Changing a nanobody against a cupin barrel protein

The target is the Cupin 2 conserved barrel domain-containing protein from Gulosibacter, possibly one domain of it: MGDLGAELAAAAADSGGAIWTLAEDPRDLDANVIRLPAGDRIEPFDGPDLDVLVVVLSGDGVLRTDAEVVTLSEGSAVWLPRCARRGFAAGDRGLAYLTVHRRREPEPLMPRLRER

The starting nanobody, numbered sequentially like the target, is: QVQLVESGGGLVQPGGSLRLSCVDSRSLLKYSYPNWYRQAPGKERELVAALRNGGRTEYADSVKGRFTISRDNAKNTVYLQMRDLKPEDTAVYYCNLEFLDTGARAPWGQGTQVTVSS

Structure prediction before any mutation:
């Protein structure tokens, strides 16, 4: 379990990356809190073959898809369908958001022998 | 568009060492889990090393104890330190980024050739 308010409060203002990750076992869902410092961005990329719920926890910014640019603020909730291209840009206050999606099976390291 | 550039490959004798580098020109490394793959001629691309959340590392059995993955977020660079190289390590090596939020992957770069022979 986690306290996302505490994680957000503890993160340095200029920090970026995952500041919290759901670590329960077993689980059917993966979840992360991603932080972008002010002015930072994630350029658009093709999304995975799974749907993602995005919930903005703090700050402001935009989400860019092929179809639209969505203004993000605290409490914004966005559904990203599988494979959708998306990118994020943080505003002047930075941007922190929760992502939730079904658990991807971990990609196994290659087997030592090929099996049929 | 993410663009990954691998370097540091070359010809080395068995038992030798190389350090591969992978530069992420779009500065996405801190939002990603980096991986190294390799592909020998006529074979499928295989995962060799991975960095995971919390600094955990995972390695293919064939390279465990000999290869070390690491990263430098300030330089947007991922490394693969290879020691005690063997002829079966001969392959083109690729880095890849798996984004933290969804596990989506960056497009493949051109790779860097490692050849282990006398």
């Amino acid at each position: 379990m986690g306290d996302l308010g505490a994680e957000l409060a503890a993160a340095a203002a200029d920090s970026g990356g995952a500041i919290w990750t759901l670590a329960e076992d077993p689980r059917d869902l993966d979840a992360n809190v991603i932080r972008l410092p002010a002015g930072d961005r994630i350029e658009p990329f093709d999304g995975p073959d799974l749907d993602v719920l995005v919930v903005v926890l703090s700050g402001d910014g935009v989400l860019r898809t092929d179809a639209e640019v969505v203004t993000l603020s605290e409490g914004s909730a966005v559904w990203l369908p599988r494979c959708a291209r998306r990118g994020f840009a943080a505003g002047d206050r930075g941007l922190a958001y929760l992502t939730v999606h079904r658990r991807r099976e971990p990609e196994p390291l290659m087997p030592r022998l090929r099996e049929r | 568009q993410v663009q990954l550039v691998e370097s540091g490959g070359g010809l080395v004798q068995p038992g030798g060492s190389l350090r591969l580098s992978c530069v992420d020109s779009r500065s996405l490394l801190k939002y990603s889990y980096p991986n190294w793959y390799r592909q020998a001629p006529g074979k499928e691309r295989e995962l060799v090393a991975a960095l995971r959340n919390g600094g955990r590392t995972e390695y293919a059995d064939s390279v465990k104890g000999r290869f070390t993955i690491s990263r430098d977020n300030a330089k947007n660079t991922v490394y693969l330190q290879m020691r005690d190289l063997k002829p079966e390590d001969t392959a083109v090596y690729y880095c890849n980024l798996e984004f933290l939020d969804t596990g989506a992957r960056a497009p493949w770069g051109q790779g860097t050739q490692v050849t282990v022979s006398s």

All structures and changes in binding described here are predictions, not measurements.

The first mutant, Asn53His/Thr102Val, is about as good a predicted binder as the start, which remains the working design. In CDR2, Asn53 touches target Thr21, whereas histidine covers the whole stretch from Ala18 to Thr21. In CDR3, valine keeps the threonine's packing against target Pro48 and Val52, suggesting that the hydroxyl is dispensable.

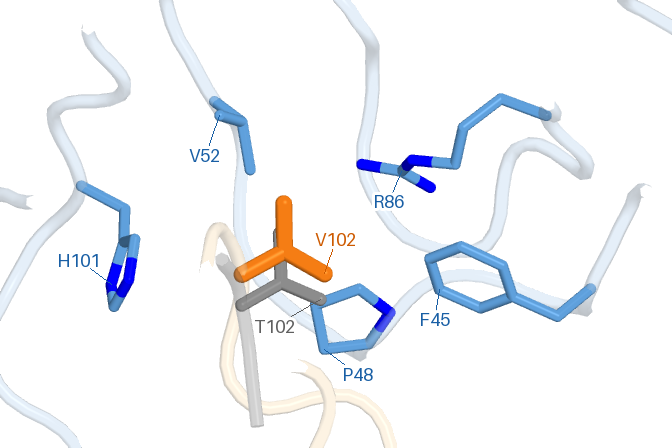
Thr102Val near target Pro48, Val52 and His101, with the old side chain gray, the new one orange and target residues blue. These views use one predicted model apiece and draw its polar contacts as dashes; a bond that most other predictions lack is treated as absent in the text.

Tyr31Phe/Thr102Pro is expected to be a weaker binder. Tyr31, in CDR1, lies against target Gly17, Ile34, Leu36 and Ile42 and hydrogen-bonds to Asp40. Phenylalanine lacks the hydroxyl and proline restricts the CDR3 backbone. Either could matter, but the mutant has no reliable pose to examine.

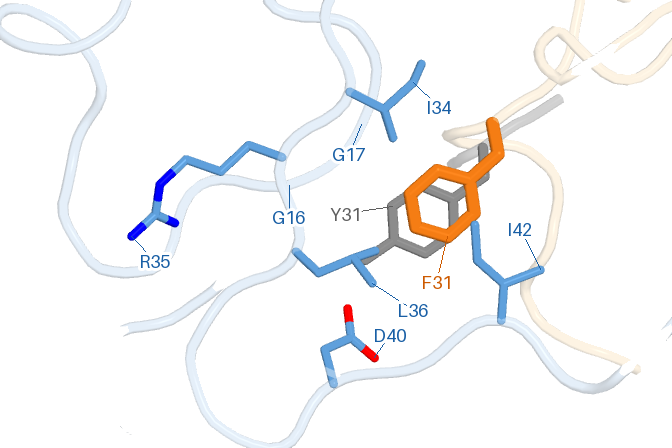
Tyr31Phe with target Ile34, Leu36, Asp40 and Ile42.

Phe99Trp/Leu100Phe/Gly103Asn leaves predicted binding essentially unchanged. Tryptophan adds target Ile42 to the contact with Phe45, and Phe100 keeps leucine's contacts with target Gly17, Ala18, Asn32 and Ile34. Asn103 trades a backbone hydrogen bond to target Arg104 for a bond to Asp30. Larger residues seem to fit here without net benefit.

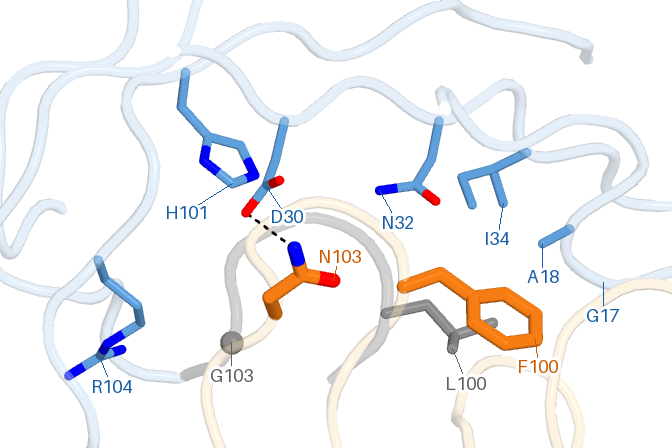
Leu100Phe and Gly103Asn with target Ala18, Asp30, Ile34 and Arg104.

Glu98Tyr/Asp101Gly/Gly103Lys is less likely to bind, by the model, and its placement is uncertain. Glu98 has no steady contact to lose, but Asp101 makes backbone hydrogen bonds to target Thr99 and His101. Glycine may loosen that segment, or Lys103 may be repelled by target Arg104.

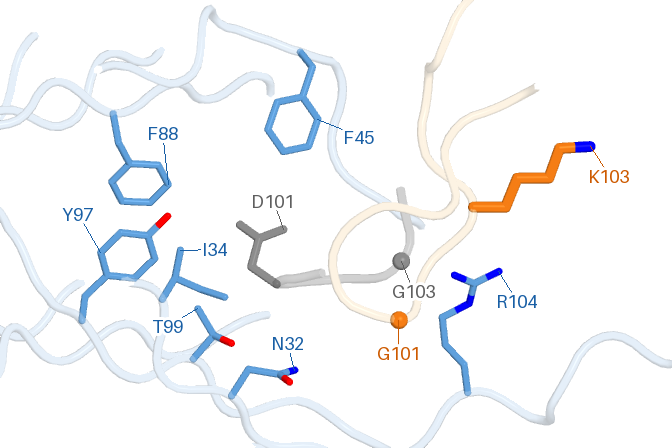
Asp101Gly and Gly103Lys, laid onto the earlier pose, with target Asn32, Thr99 and Arg104.

Glu98Ile/Leu100Val is neither a better nor a poorer predicted binder. Ile98 only grazes target Glu107. The shorter Val100 loses target Gly17 but keeps Ala18, Ile34 and the backbone bond to Asn32, which may be enough. Binder Ala104 also leaves target Pro48.

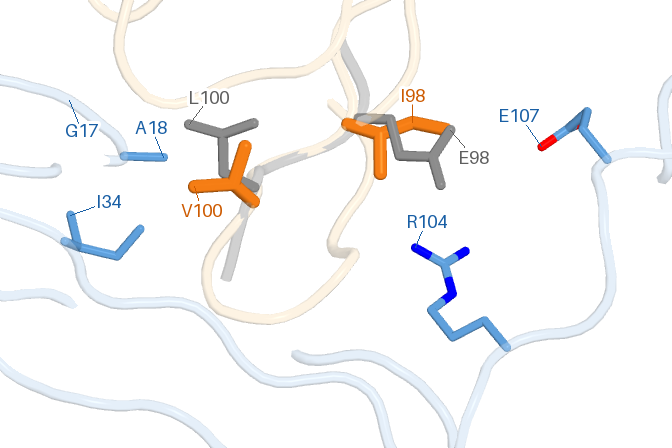
Leu100Val and Glu98Ile with target Ala18, Ile34 and Glu107.

With Leu28Ile/Gly103Leu, expected binding again stays about level. CDR1 loses a faint contact with target Ile42, and Leu103 rests against target Arg104 in place of glycine's hydrogen bond. Binder Phe99 gains target Ile42 while Asp101 loses its bond to Thr99, so gains and losses may cancel.

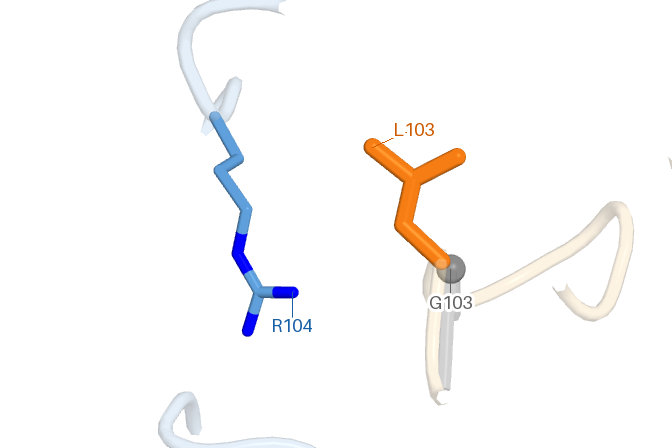
Gly103Leu beside target Arg104.

Tyr31Lys/Glu58Tyr is about as likely to bind, by the model, as the starting design. The nanobody docks differently, however: Lys31 leaves the tyrosine's site to lie on target Phe45 and hydrogen-bond to the Asp46 backbone. Neither residue at binder position 58 makes steady contact. The tie therefore does not show that lysine can do tyrosine's job.

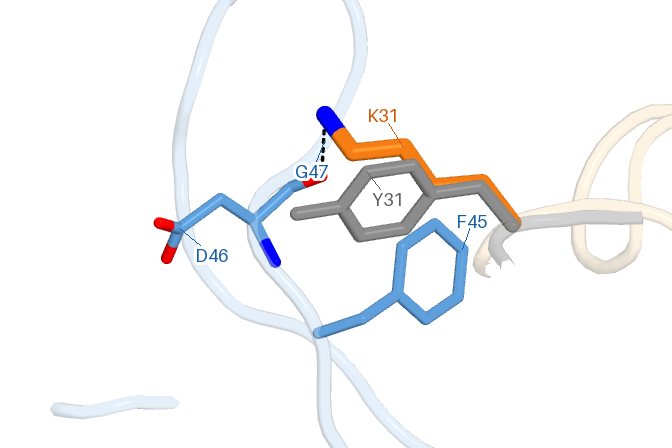
Tyr31Lys with target Phe45, Asp46 and Gly47, the old binder laid onto the new pose.

Phe99Met/Ala106Leu is a far better predicted binder and becomes the working design. Methionine keeps the contact with target Phe45, and leucine reaches the same ring where alanine had no steady partner. Two nonpolar CDR3 side chains on one aromatic ring plausibly bury it better, though neither change is tested alone. The pose shifts, bringing binder Thr102 against target His101 and giving binder Arg26 a hydrogen bond to the target Pro44 backbone, despite the nearby positive charge of Arg85.

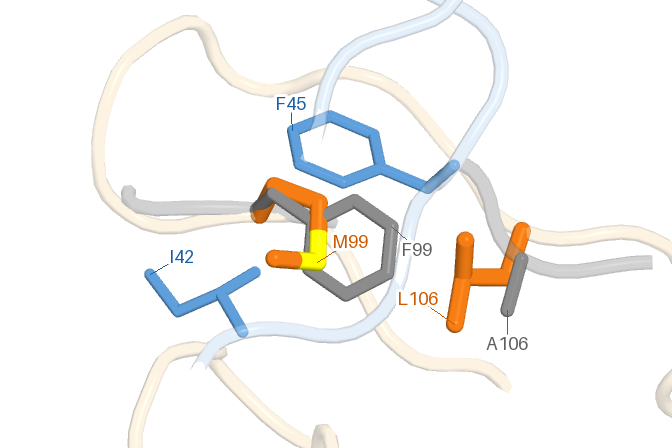
Phe99Met and Ala106Leu with target Ile42 and Phe45.

Tyr59His/Leu106Arg gives a poorer predicted binder than this new working design. Position 59, in CDR2, only brushes the target either way. Arg106 still touches target Phe45, but the pose moves and binder Arg26 loses its hydrogen bond. A charged side chain may cover the ring less well than leucine.

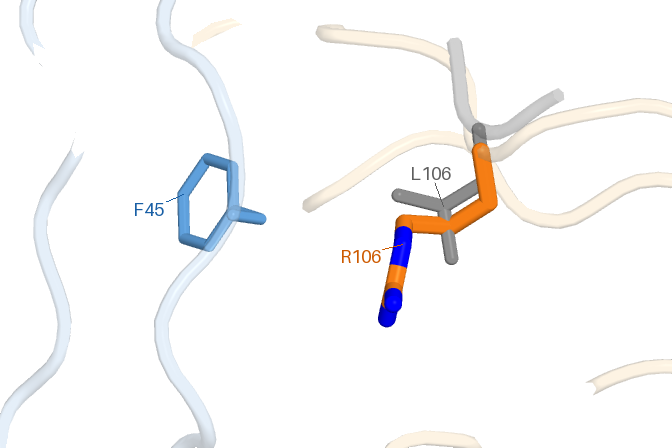
Leu106Arg beside target Phe45.

Thr102Trp/Ala104Trp is expected to be a much weaker binder. Thr102 fits against target Pro48, Val52 and His101, and Ala104 against Phe45 and Pro48. In the shifted pose, Trp102 meets target Pro106 instead and Trp104 retains only Phe45. Binder Asn53 and Asp101 lose hydrogen bonds to target Thr21 and Thr99, respectively. The site probably lacks room for two such large rings.

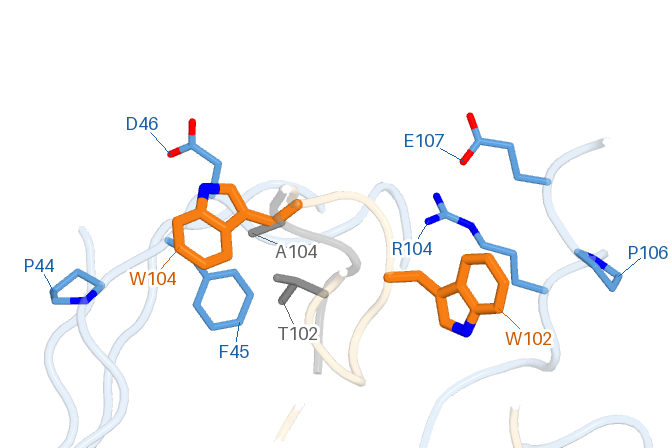
Thr102Trp and Ala104Trp with target Phe45 and Pro106, the old binder laid onto the new pose.

By the model, Leu28Ile/Tyr31Lys is less likely to bind. Leu28 now lies against target Ile42 and Glu43, and isoleucine keeps neither contact. Lys31 again moves to target Phe45 in a different pose, giving up the bond to Asp40. Both changes appeared in earlier ties, so the improved interface may simply have more to lose.

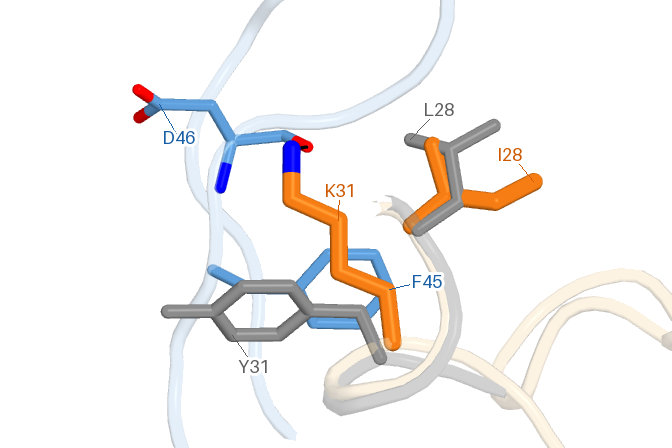
Tyr31Lys and Leu28Ile with target Phe45 and Asp46, the old binder laid onto the new pose.

Tyr31Leu/Leu100Ala is a far poorer predicted binder, with no dependable pose. Leucine cannot reproduce tyrosine's hydrogen bond to target Asp40, and alanine offers little to target Gly17 and Ala18. Trimming both side chains probably leaves their shared patch poorly covered.

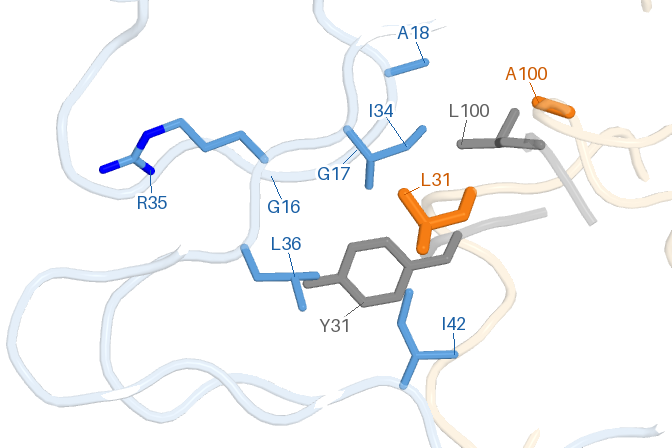
Tyr31Leu and Leu100Ala with target Gly17, Ala18, Ile34 and Leu36.

Tyr31Phe/Met99Gly/Arg105Pro is much less likely to bind, by the model, and cannot be placed with confidence. It removes the hydroxyl near target Asp40 and a side chain on Phe45, and puts proline where arginine grazed target Glu107. Their separate costs are unknown.

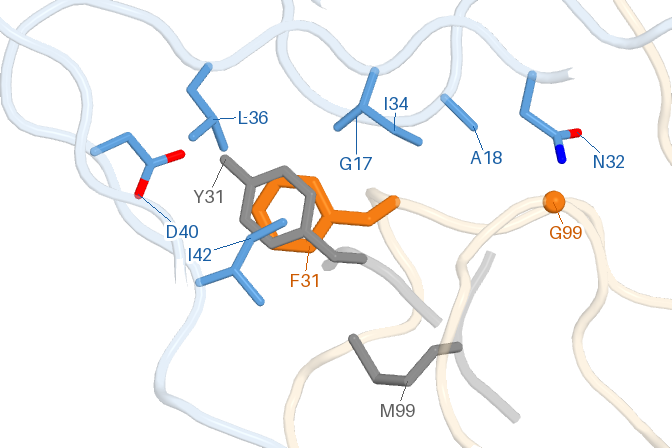
Tyr31Phe and Met99Gly with target Ile34, Leu36, Asp40 and Ile42.

For Arg26Leu/Met99Gln, a weaker binder is expected. In CDR1, Leu26 loses arginine's bond to the target Pro44 backbone and scarcely reaches Glu43. Gln99 remains on target Phe45 but is more polar than methionine, and binder Ala104 slips off Pro48 as the pose shifts. Escaping the like charge of target Arg85 apparently does not compensate.

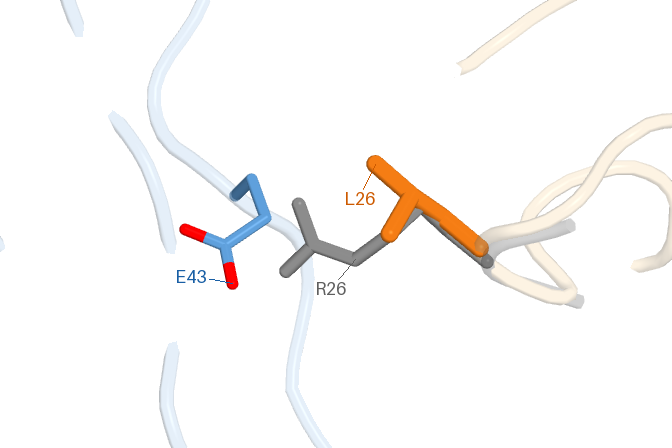
Arg26Leu near target Glu43, the old binder laid onto the new pose.

Arg26Ala/Met99Ile/Leu100Tyr is also a poorer predicted binder. Ala26 loses arginine's contacts, while Ile99 stays on target Phe45. Tyr100 touches target Ala18 and Ile34 but lacks the backbone bond to Asn32, and the shifted pose costs binder Asn53 and Asp101 contacts too. Losing Arg26 is common to this mutant and the previous one, making it a plausible cause.

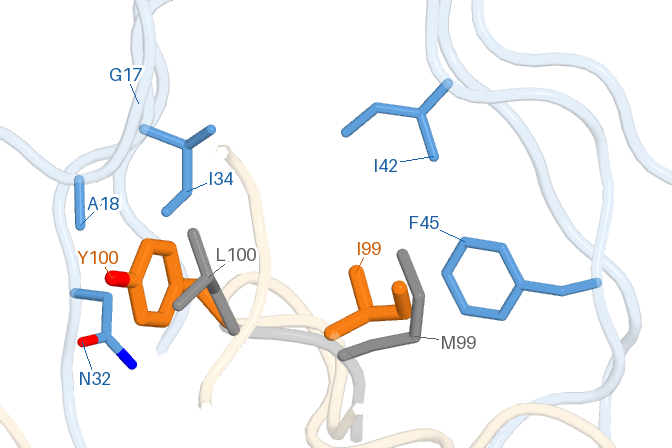
Leu100Tyr and Met99Ile with target Ala18, Asn32, Ile34 and Phe45.

Asn53Phe/Arg105Lys is expected to be a stronger binder and becomes the working design. Phe53 exchanges a hydrogen bond to target Thr21 for packing along Ala18, Ile19, Trp20 and Thr21. Lys105 forms a salt bridge with target Glu107, which framework residue Tyr37 now packs against too. Histidine at position 53 covered the same stretch without gain, so phenylalanine's greater hydrophobicity, the salt bridge or the altered background may make the difference.

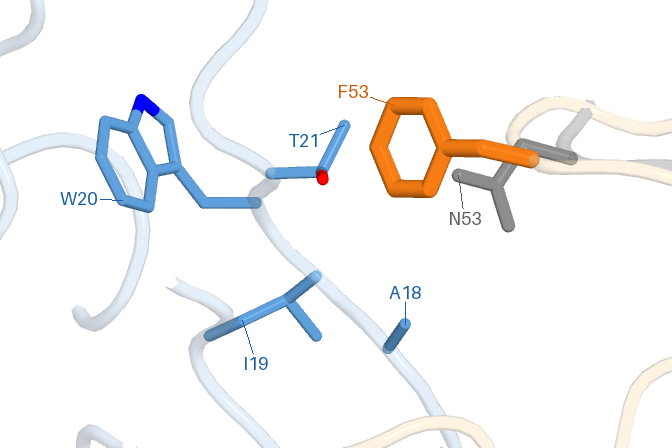
Asn53Phe along target Ala18, Ile19, Trp20 and Thr21.

Leu28Phe/Arg52Thr/Leu100Glu is a better predicted binder still and is carried forward. Phe28 keeps target Ile42 and Glu43 and also reaches Phe45. Glu100 gives up target Ile34 but stays on Gly17 and Ala18, hydrogen-bonding to the Ala18 backbone and, through its own backbone, to Asn32. Binder position 52 has no steady contact before or after. The added packing and polar bonds may outweigh the loss of hydrogen bonds from binder Tyr37 to target Glu107 and from Asp101 to target His101.

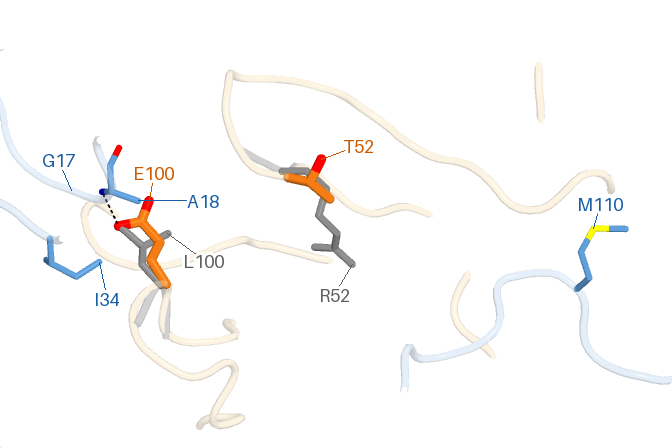
Leu100Glu and Arg52Thr with target Gly17, Ala18, Ile34 and Met110.

This working design is the best overall, a far better predicted binder than the start, with a confidently modelled interface. It carries Leu28Phe/Arg52Thr/Asn53Phe/Phe99Met/Leu100Glu/Arg105Lys/Ala106Leu: QVQLVESGGGLVQPGGSLRLSCVDSRSFLKYSYPNWYRQAPGKERELVAALTFGGRTEYADSVKGRFTISRDNAKNTVYLQMRDLKPEDTAVYYCNLEMEDTGAKLPWGQGTQVTVSS

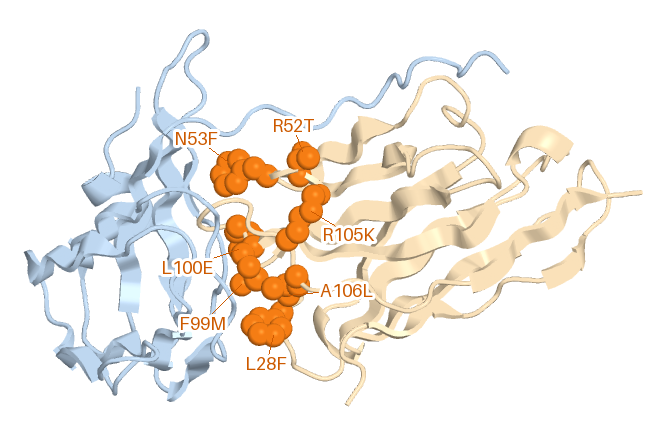
The final complex, with the target pale blue, the binder pale orange and side chains that differ from the start as orange spheres.

For this target, the predictions favor surrounding Phe45 with nonpolar side chains, here the binder's Phe28, Met99 and Leu106. They favor keeping Tyr31 against target Leu36 and Ile42, with both it and Lys30 engaging Asp40, and keeping Arg26, which ends up salt-bridged to target Glu43. Binder Phe53 suits the target stretch from Ala18 to Thr21. Position 100 accepts several side chains, with glutamate adding a bond to the target Ala18 backbone, while Asp101 anchors CDR3 through backbone bonds to target Asn32 and Thr99. Small residues at binder positions 102 and 104 suit the surface around target Pro48.

The predictions argue against bulky rings at those two positions, arginine at 106, removal of Tyr31 or Arg26, and new glycines or prolines in CDR3. Since every mutant combines changes, these preferences for individual positions remain inferences.